Client: The target is the divalent cation tolerance protein from Micromonospora: MLYVYTAAGSLEVARRLAQGAVRERLAAGGQVVGPVESVFWHEGSFGTGQEWQVVLRTSAEVYPRLECHLREHHEWSNPEIVAVEVLAGAPSYLQWVQGVIGAGGDAEGR

The starting minibinder is: SYEEKAEQIRRYLEAAKAAPDIVTSLYYLALAMKLYLRYSEERIAELEREGLPPEEVERRRRALEEVRGRREEVRRRLAEELAAEAAR

Here is the predicted structure of the unmutated complex.
Amino acid sequence: MLYVYTAAGSLEVARRLAQGAVRERLAAGGQVVGPVESVFWHEGSFGTGQEWQVVLRTSAEVYPRLECHLREHHEWSNPEIVAVEVLAGAPSYLQWVQGVIGAGGDAEGR
Amino acid sequence: SYEEKAEQIRRYLEAAKAAPDIVTSLYYLALAMKLYLRYSEERIAELEREGLPPEEVERRRRALEEVRGRREEVRRRLAEELAAEAAR
Repeated sequence: MLYVYTAAGSLEVARRLAQGAVRERLAAGGQVVGPVESVFWHEGSFGTGQEWQVVLRTSAEVYPRLECHLREHHEWSNPEIVAVEVLAGAPSYLQWVQGVIGAGGDAEGR
Repeated sequence: SYEEKAEQIRRYLEAAKAAPDIVTSLYYLALAMKLYLRYSEERIAELEREGLPPEEVERRRRALEEVRGRREEVRRRLAEELAAEAAR
């Protein structure tokens, strides 16, 4: 199981990314966290700005499709999209995640 | 940079070729085509500001419309393959 992180410059975009990913069953669930302060270098200049994090739960098998979806709908040319492997979790929760993202073929326990 | 953008497209095209299934392959292909269209339009706009003749700008933009149409076909096929996968 993977936690996938991306960020957007507005709540509206962050909501769109999270809801779209879950509606398409590319993630079992998502959270929008913000506003947060972003600290960065852009074109050689130090800067700060306001962002919203998007945190998604998916599988390694689905991740390539999720990444493509996020890039398709993201307005930034090089958005933050990274995955973190979940080393352990409650078995019923992990099973629920797999069930949701496998619903097209696997939702009924196949 | 332009070099970084071209490399990004190449990596997604290679990912499409190496994908484990047709749905994932079509996701990668559609993304690679989107990036190509975006970066090509940005380049055309840059050349236009640098004085590229209007007829050449129009020729290049018309060529991109053909690619955009092909991408729509790829996206349509992706939707069909997703529906077929979901029905299994």

Consultant: All structures and binding outcomes here are computed, not measured.

Client: The first design mutates binder leucine 82 to histidine and alanine 86 to isoleucine, both in helix 3. What happens?

Consultant: Leu82 grazes target Arg65, and Ala86 has no stable contact. The pair is predicted to bind better and becomes the running best. His82 packs against target Glu24 and Ile86 against target Arg25, while binder Tyr27 gains contacts with target Glu24 and Leu26. The wider interface probably helps, though neither mutation can be credited alone.

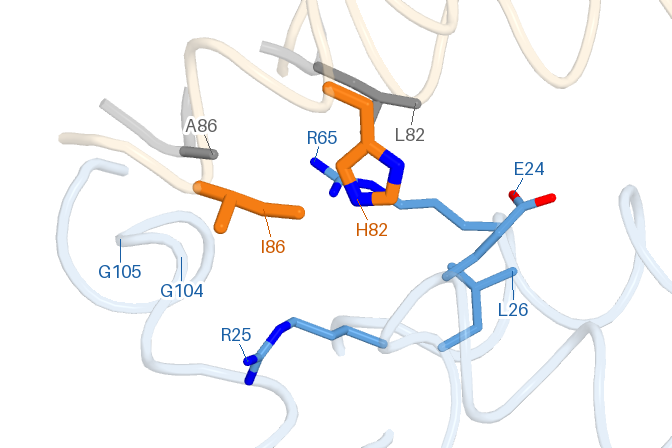
Leucine 82 to histidine and alanine 86 to isoleucine, with old side chains gray, new ones orange, and target residues including Glu24 and Arg25 blue. The close-ups each come from a single predicted structure, whose polar contacts are dashed; only those that persist from model to model count as bonds in the text.

Client: What about aspartate 21 to valine?

Consultant: This loop aspartate forms a salt bridge with target Arg65. The mutation is strongly disfavored by the calculation. No reliable complex emerges, plausibly because valine cannot pair with the charge.

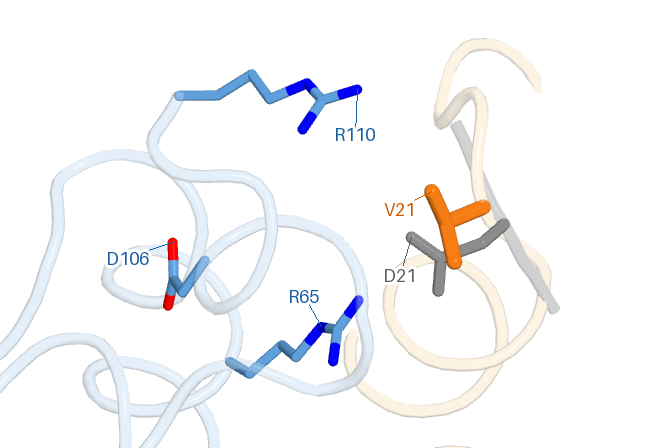
Aspartate 21 to valine, with target Arg65, Asp106 and Arg110.

Client: And arginine 88 to leucine?

Consultant: Arg88 ends helix 3 and brushes target Ala103, Gly104 and Gly105. The design comes out behind in the prediction. Leucine finds no lasting contact, and binder Tyr27 loses its hydrogen bond to target Glu24, which may contribute.

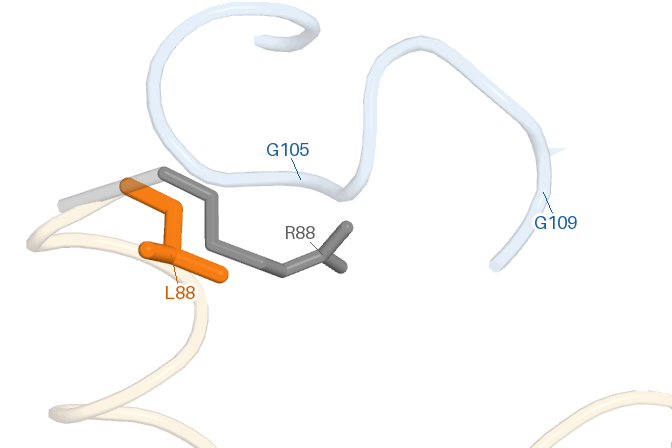
Arginine 88 to leucine, with target Gly105 and Gly109.

Client: How does arginine 75 to glutamate fare?

Consultant: Arg75, in helix 3, lies against target Glu72. This mutation is expected to reduce affinity greatly. The binder has no convincing placement, perhaps because the glutamates repel each other.

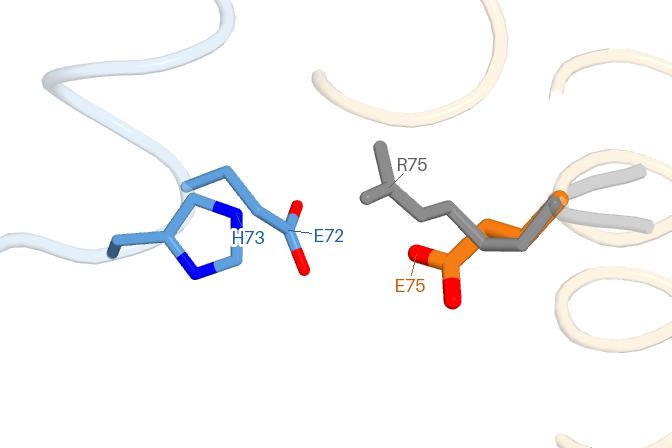
Arginine 75 to glutamate, overlaid on the earlier pose, with target Glu72 and His73.

Client: What about lysine 34 to isoleucine?

Consultant: From helix 2, Lys34 rests on target Glu72 and hydrogen-bonds to its backbone. Predicted binding is far worse, with no dependable pose. Isoleucine's side chain cannot donate that bond, a likely cause.

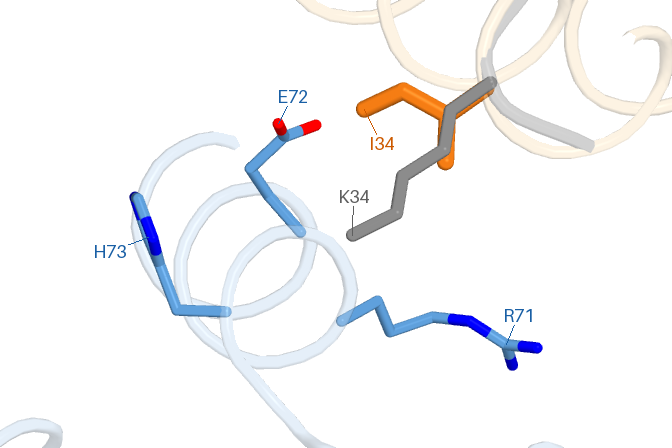
Lysine 34 to isoleucine, overlaid on the earlier pose, with target Arg71, Glu72 and His73.

Client: And glutamate 85 to alanine?

Consultant: Glu85, in helix 3, makes a salt bridge to target Arg65. Replacing it is computed to be highly unfavorable. The complex becomes uncertain, suggesting that binder Asp21 is not enough as that arginine's acidic partner.

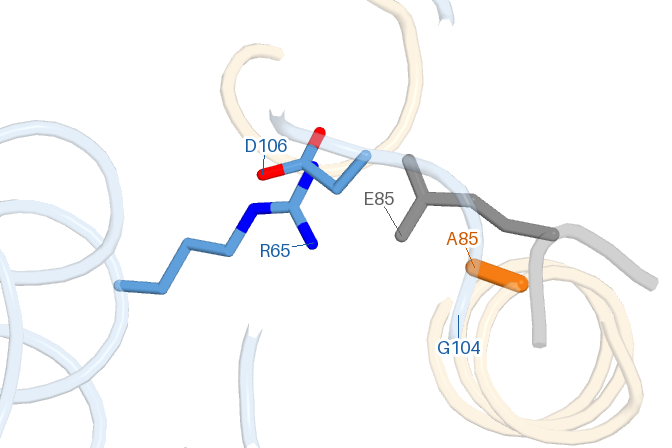
Glutamate 85 to alanine, overlaid on the earlier pose, with target Arg65.

Client: What do tyrosine 12 to leucine and leucine 31 to methionine do together?

Consultant: Tyr12, in helix 1, skims target Glu67 and Arg71; Leu31, in helix 2, packs against target Cys68 and Arg71. Predicted binding is about the same, so the running best stands. Leu12 grazes target Arg71, and Met31 keeps the packing and adds target Glu72. Binder Tyr27 loses its bond to target Glu24, so gains and losses may cancel.

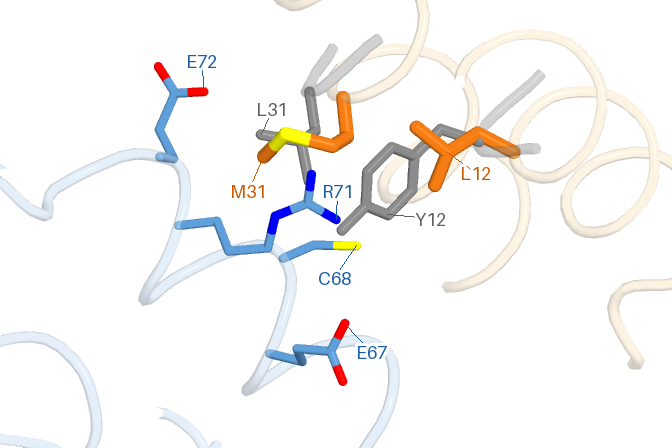
Tyrosine 12 to leucine and leucine 31 to methionine, with target Glu67, Cys68, Arg71 and Glu72.

Client: And aspartate 21 to glutamine with leucine 31 to isoleucine?

Consultant: Asp21 pairs with target Arg65, while Leu31 meets target Cys68 and Arg71. The design comes out far behind in the prediction, lacking a credible pose. Losing the charge could suffice, although isoleucine's branching may also disturb packing.

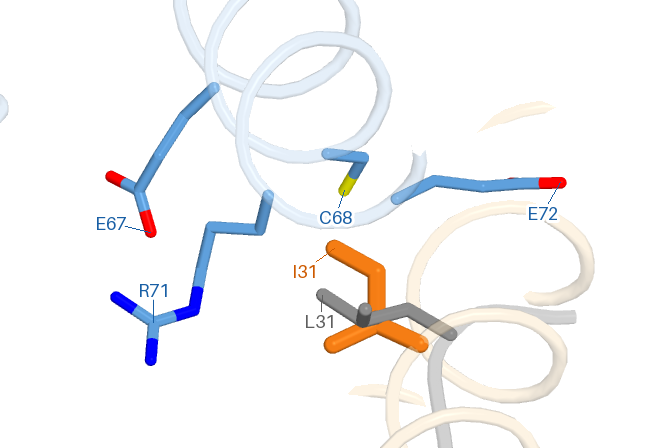
Leucine 31 to isoleucine, with target Cys68 and Arg71.

Client: What happens with tyrosine 28 to valine?

Consultant: Tyr28, in helix 2, sits against target Pro64 and Cys68. The mutation is expected to enhance affinity and joins the running best. Val28 keeps target Cys68, and binder Tyr27 trades that cysteine for target His69. Binder Leu31 reaches target Glu72, and binder Arg75 gains a salt bridge to target Glu24. The smaller side chain may let the helices settle more snugly.

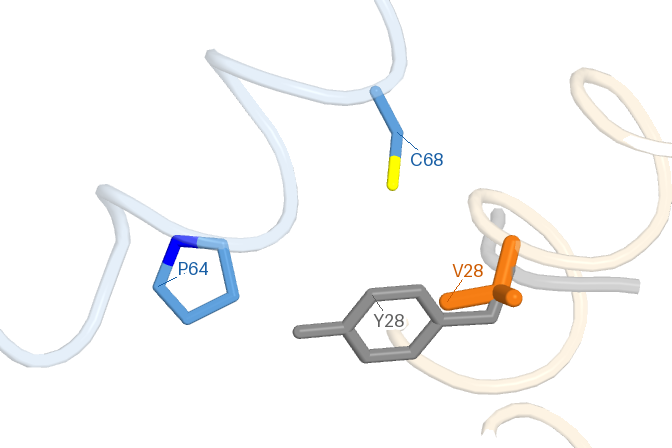
Tyrosine 28 to valine, with target Pro64 and Cys68.

Client: How about isoleucine 86 to threonine?

Consultant: Ile86 leans on target Arg25. This design is predicted to bind worse. Threonine only brushes target Ala103, and is probably too small or polar to cover the arginine's hydrocarbon stem.

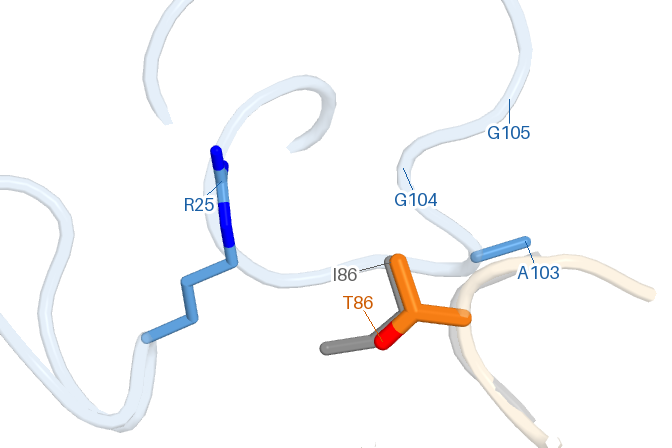
Isoleucine 86 to threonine, with target Arg25 and Ala103.

Client: And aspartate 21 to proline with arginine 38 to lysine?

Consultant: Asp21 bridges to target Arg65, and Arg38, in helix 2, hydrogen-bonds to the backbone of target His74. The calculation heavily disfavors the pair and yields no reliable arrangement. That fits the other Asp21 replacements, though proline's rigidity or lysine's shorter reach may contribute.

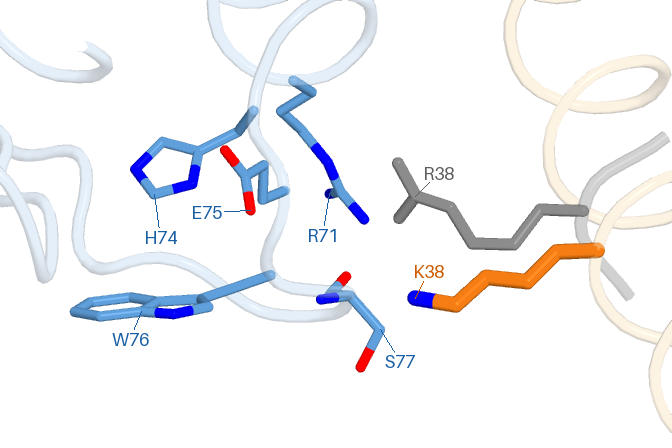
Arginine 38 to lysine, overlaid on the earlier pose, with target His74 and Trp76.

Client: What about isoleucine 86 to phenylalanine?

Consultant: Ile86 packs against target Arg25. Expected affinity is essentially unchanged, so isoleucine stays. Phe86 retains the packing and adds a backbone-to-backbone hydrogen bond with target Gly105. Either bulky hydrophobic side chain seems adequate.

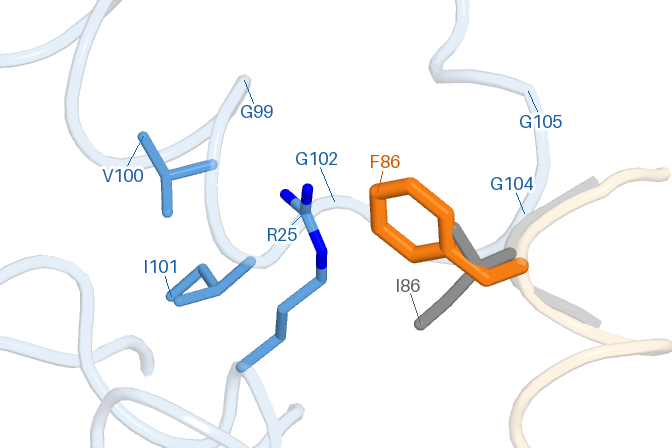
Isoleucine 86 to phenylalanine, with target Arg25 and Gly105.

Client: How do threonine 24 to isoleucine and arginine 75 to glutamate fare?

Consultant: Thr24, in helix 2, hydrogen-bonds to target Arg65, and Arg75 now pairs with target Glu24 and Glu72. Modelled binding is much worse, with no trustworthy pose. The charge reversal was already disfavored alone, so the part played by Thr24 is unclear.

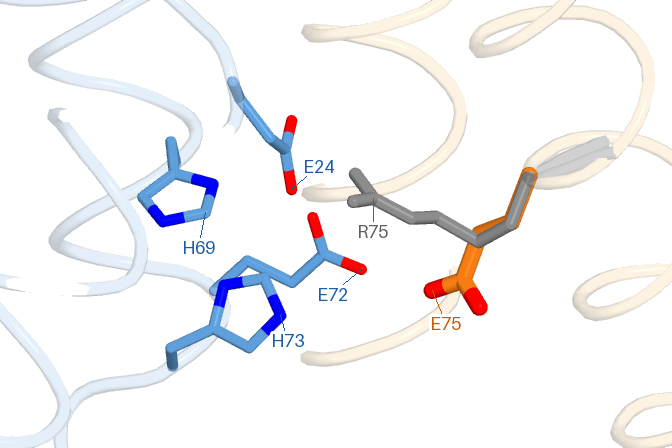
Arginine 75 to glutamate, overlaid on the earlier pose, with target Glu24 and Glu72.

Client: And the binder's arginine 71 to valine with arginine 75 to glutamine?

Consultant: Both helix 3 arginines form salt bridges with target Glu72, and Arg75 also with target Glu24. The combination is computed to be very unfavorable. No clear binding mode remains, suggesting that this acidic patch needs positive partners.

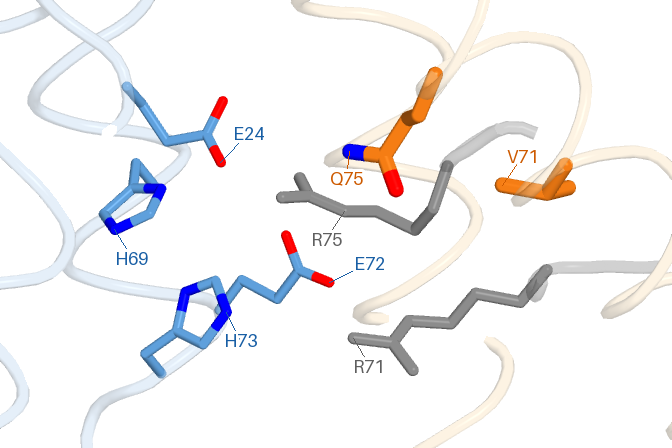
Arginine 71 to valine and arginine 75 to glutamine, with target Glu24 and Glu72.

Client: What about arginine 71 to lysine?

Consultant: Binder Arg71 packs against target Glu72 and pairs with its charge. This design comes out far ahead in the prediction and becomes the running best. Lysine keeps those interactions, while binder Arg75 gains a hydrogen bond to target His69 and stops packing against target Glu72. Lysine may give its neighbor room, but the contacts do not fully explain so large a gain.

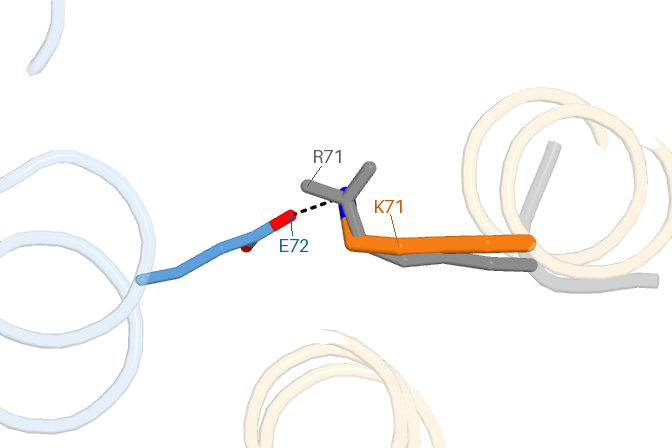
Arginine 71 to lysine, with target Glu72.

Client: And valine 23 to leucine?

Consultant: Val23, in helix 2, rests against target Arg65. The mutation is expected to reduce affinity. Leucine keeps that contact, but binder Glu85 loses its salt bridge to the same arginine, possibly through crowding. Binder Arg38 also shifts from target His74 to Glu75 and Ser77.

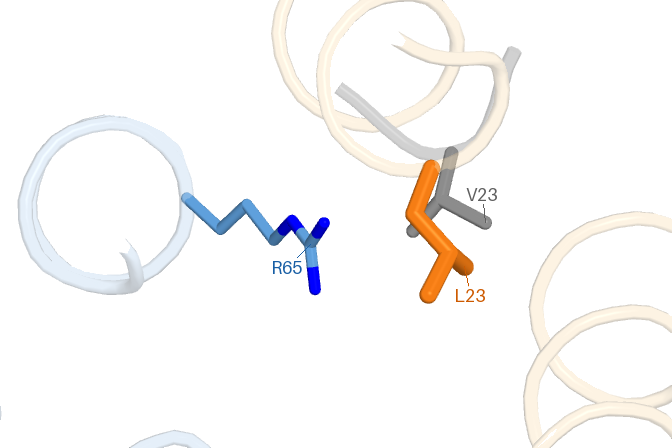
Valine 23 to leucine, with target Arg65.

Client: What about leucine 31 to asparagine with histidine 82 to isoleucine?

Consultant: Leu31 lies across target Cys68, Arg71 and Glu72, while His82 now only grazes target Glu24, Leu26 and Arg65. The pair is predicted to bind far worse, without a settled pose. Losing leucine's hydrophobic packing seems the likelier cause, though neither mutation is isolated.

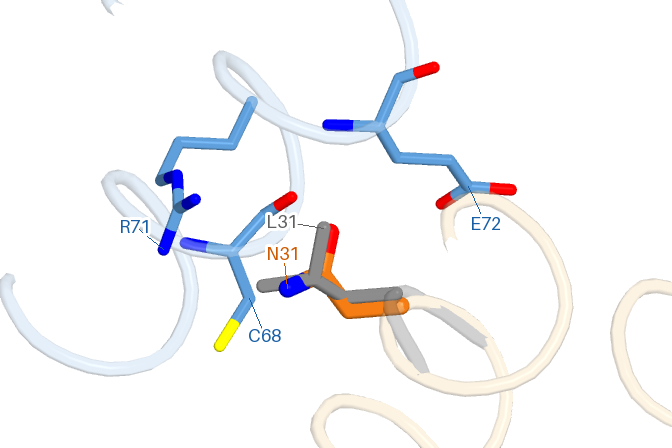
Leucine 31 to asparagine, overlaid on the earlier pose, with target Cys68, Arg71 and Glu72.

Client: Which design is best overall?

Consultant: It carries tyrosine 28 to valine, arginine 71 to lysine, leucine 82 to histidine and alanine 86 to isoleucine. Its interface is confidently modelled, and it is predicted to bind far better than the start.

Its sequence is: SYEEKAEQIRRYLEAAKAAPDIVTSLYVLALAMKLYLRYSEERIAELEREGLPPEEVERRRRALEEVRGRKEEVRRRLAEEHAAEIAR

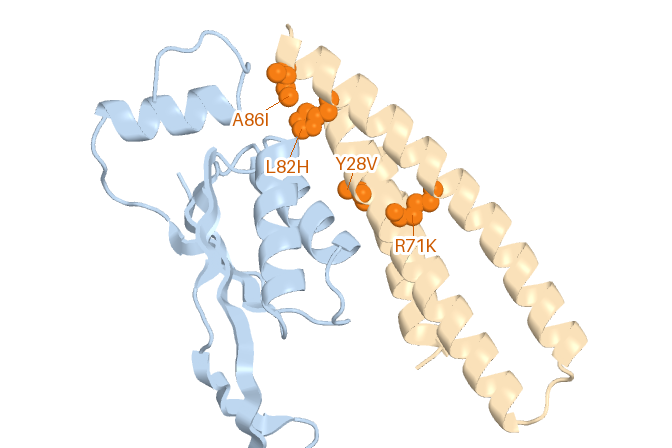
The final complex, with the target pale blue, the binder pale orange and mutated side chains as orange spheres.

Client: What does this target want from a binder?

Consultant: The predictions favor matched charges around a hydrophobic center. Target Arg65 is best met by acidic binder residues Asp21 and Glu85, with compact Val23 and hydrogen-bonding Thr24 alongside. Target Glu24 and Glu72 call for positive partners: arginine at binder position 75, and lysine in preference to arginine at 71. Binder Lys34 and Arg38 supply long hydrogen-bond donors to the target backbone.

For packing, the favored binder has aromatic Tyr27, small Val28, leucine or perhaps methionine at 31, and isoleucine or phenylalanine at 86. The predictions argue against removing the acids at 21 or 85, reversing the charge at 75, making 34 or 88 hydrophobic, enlarging 23, or putting a small polar residue at 86 and probably at 31.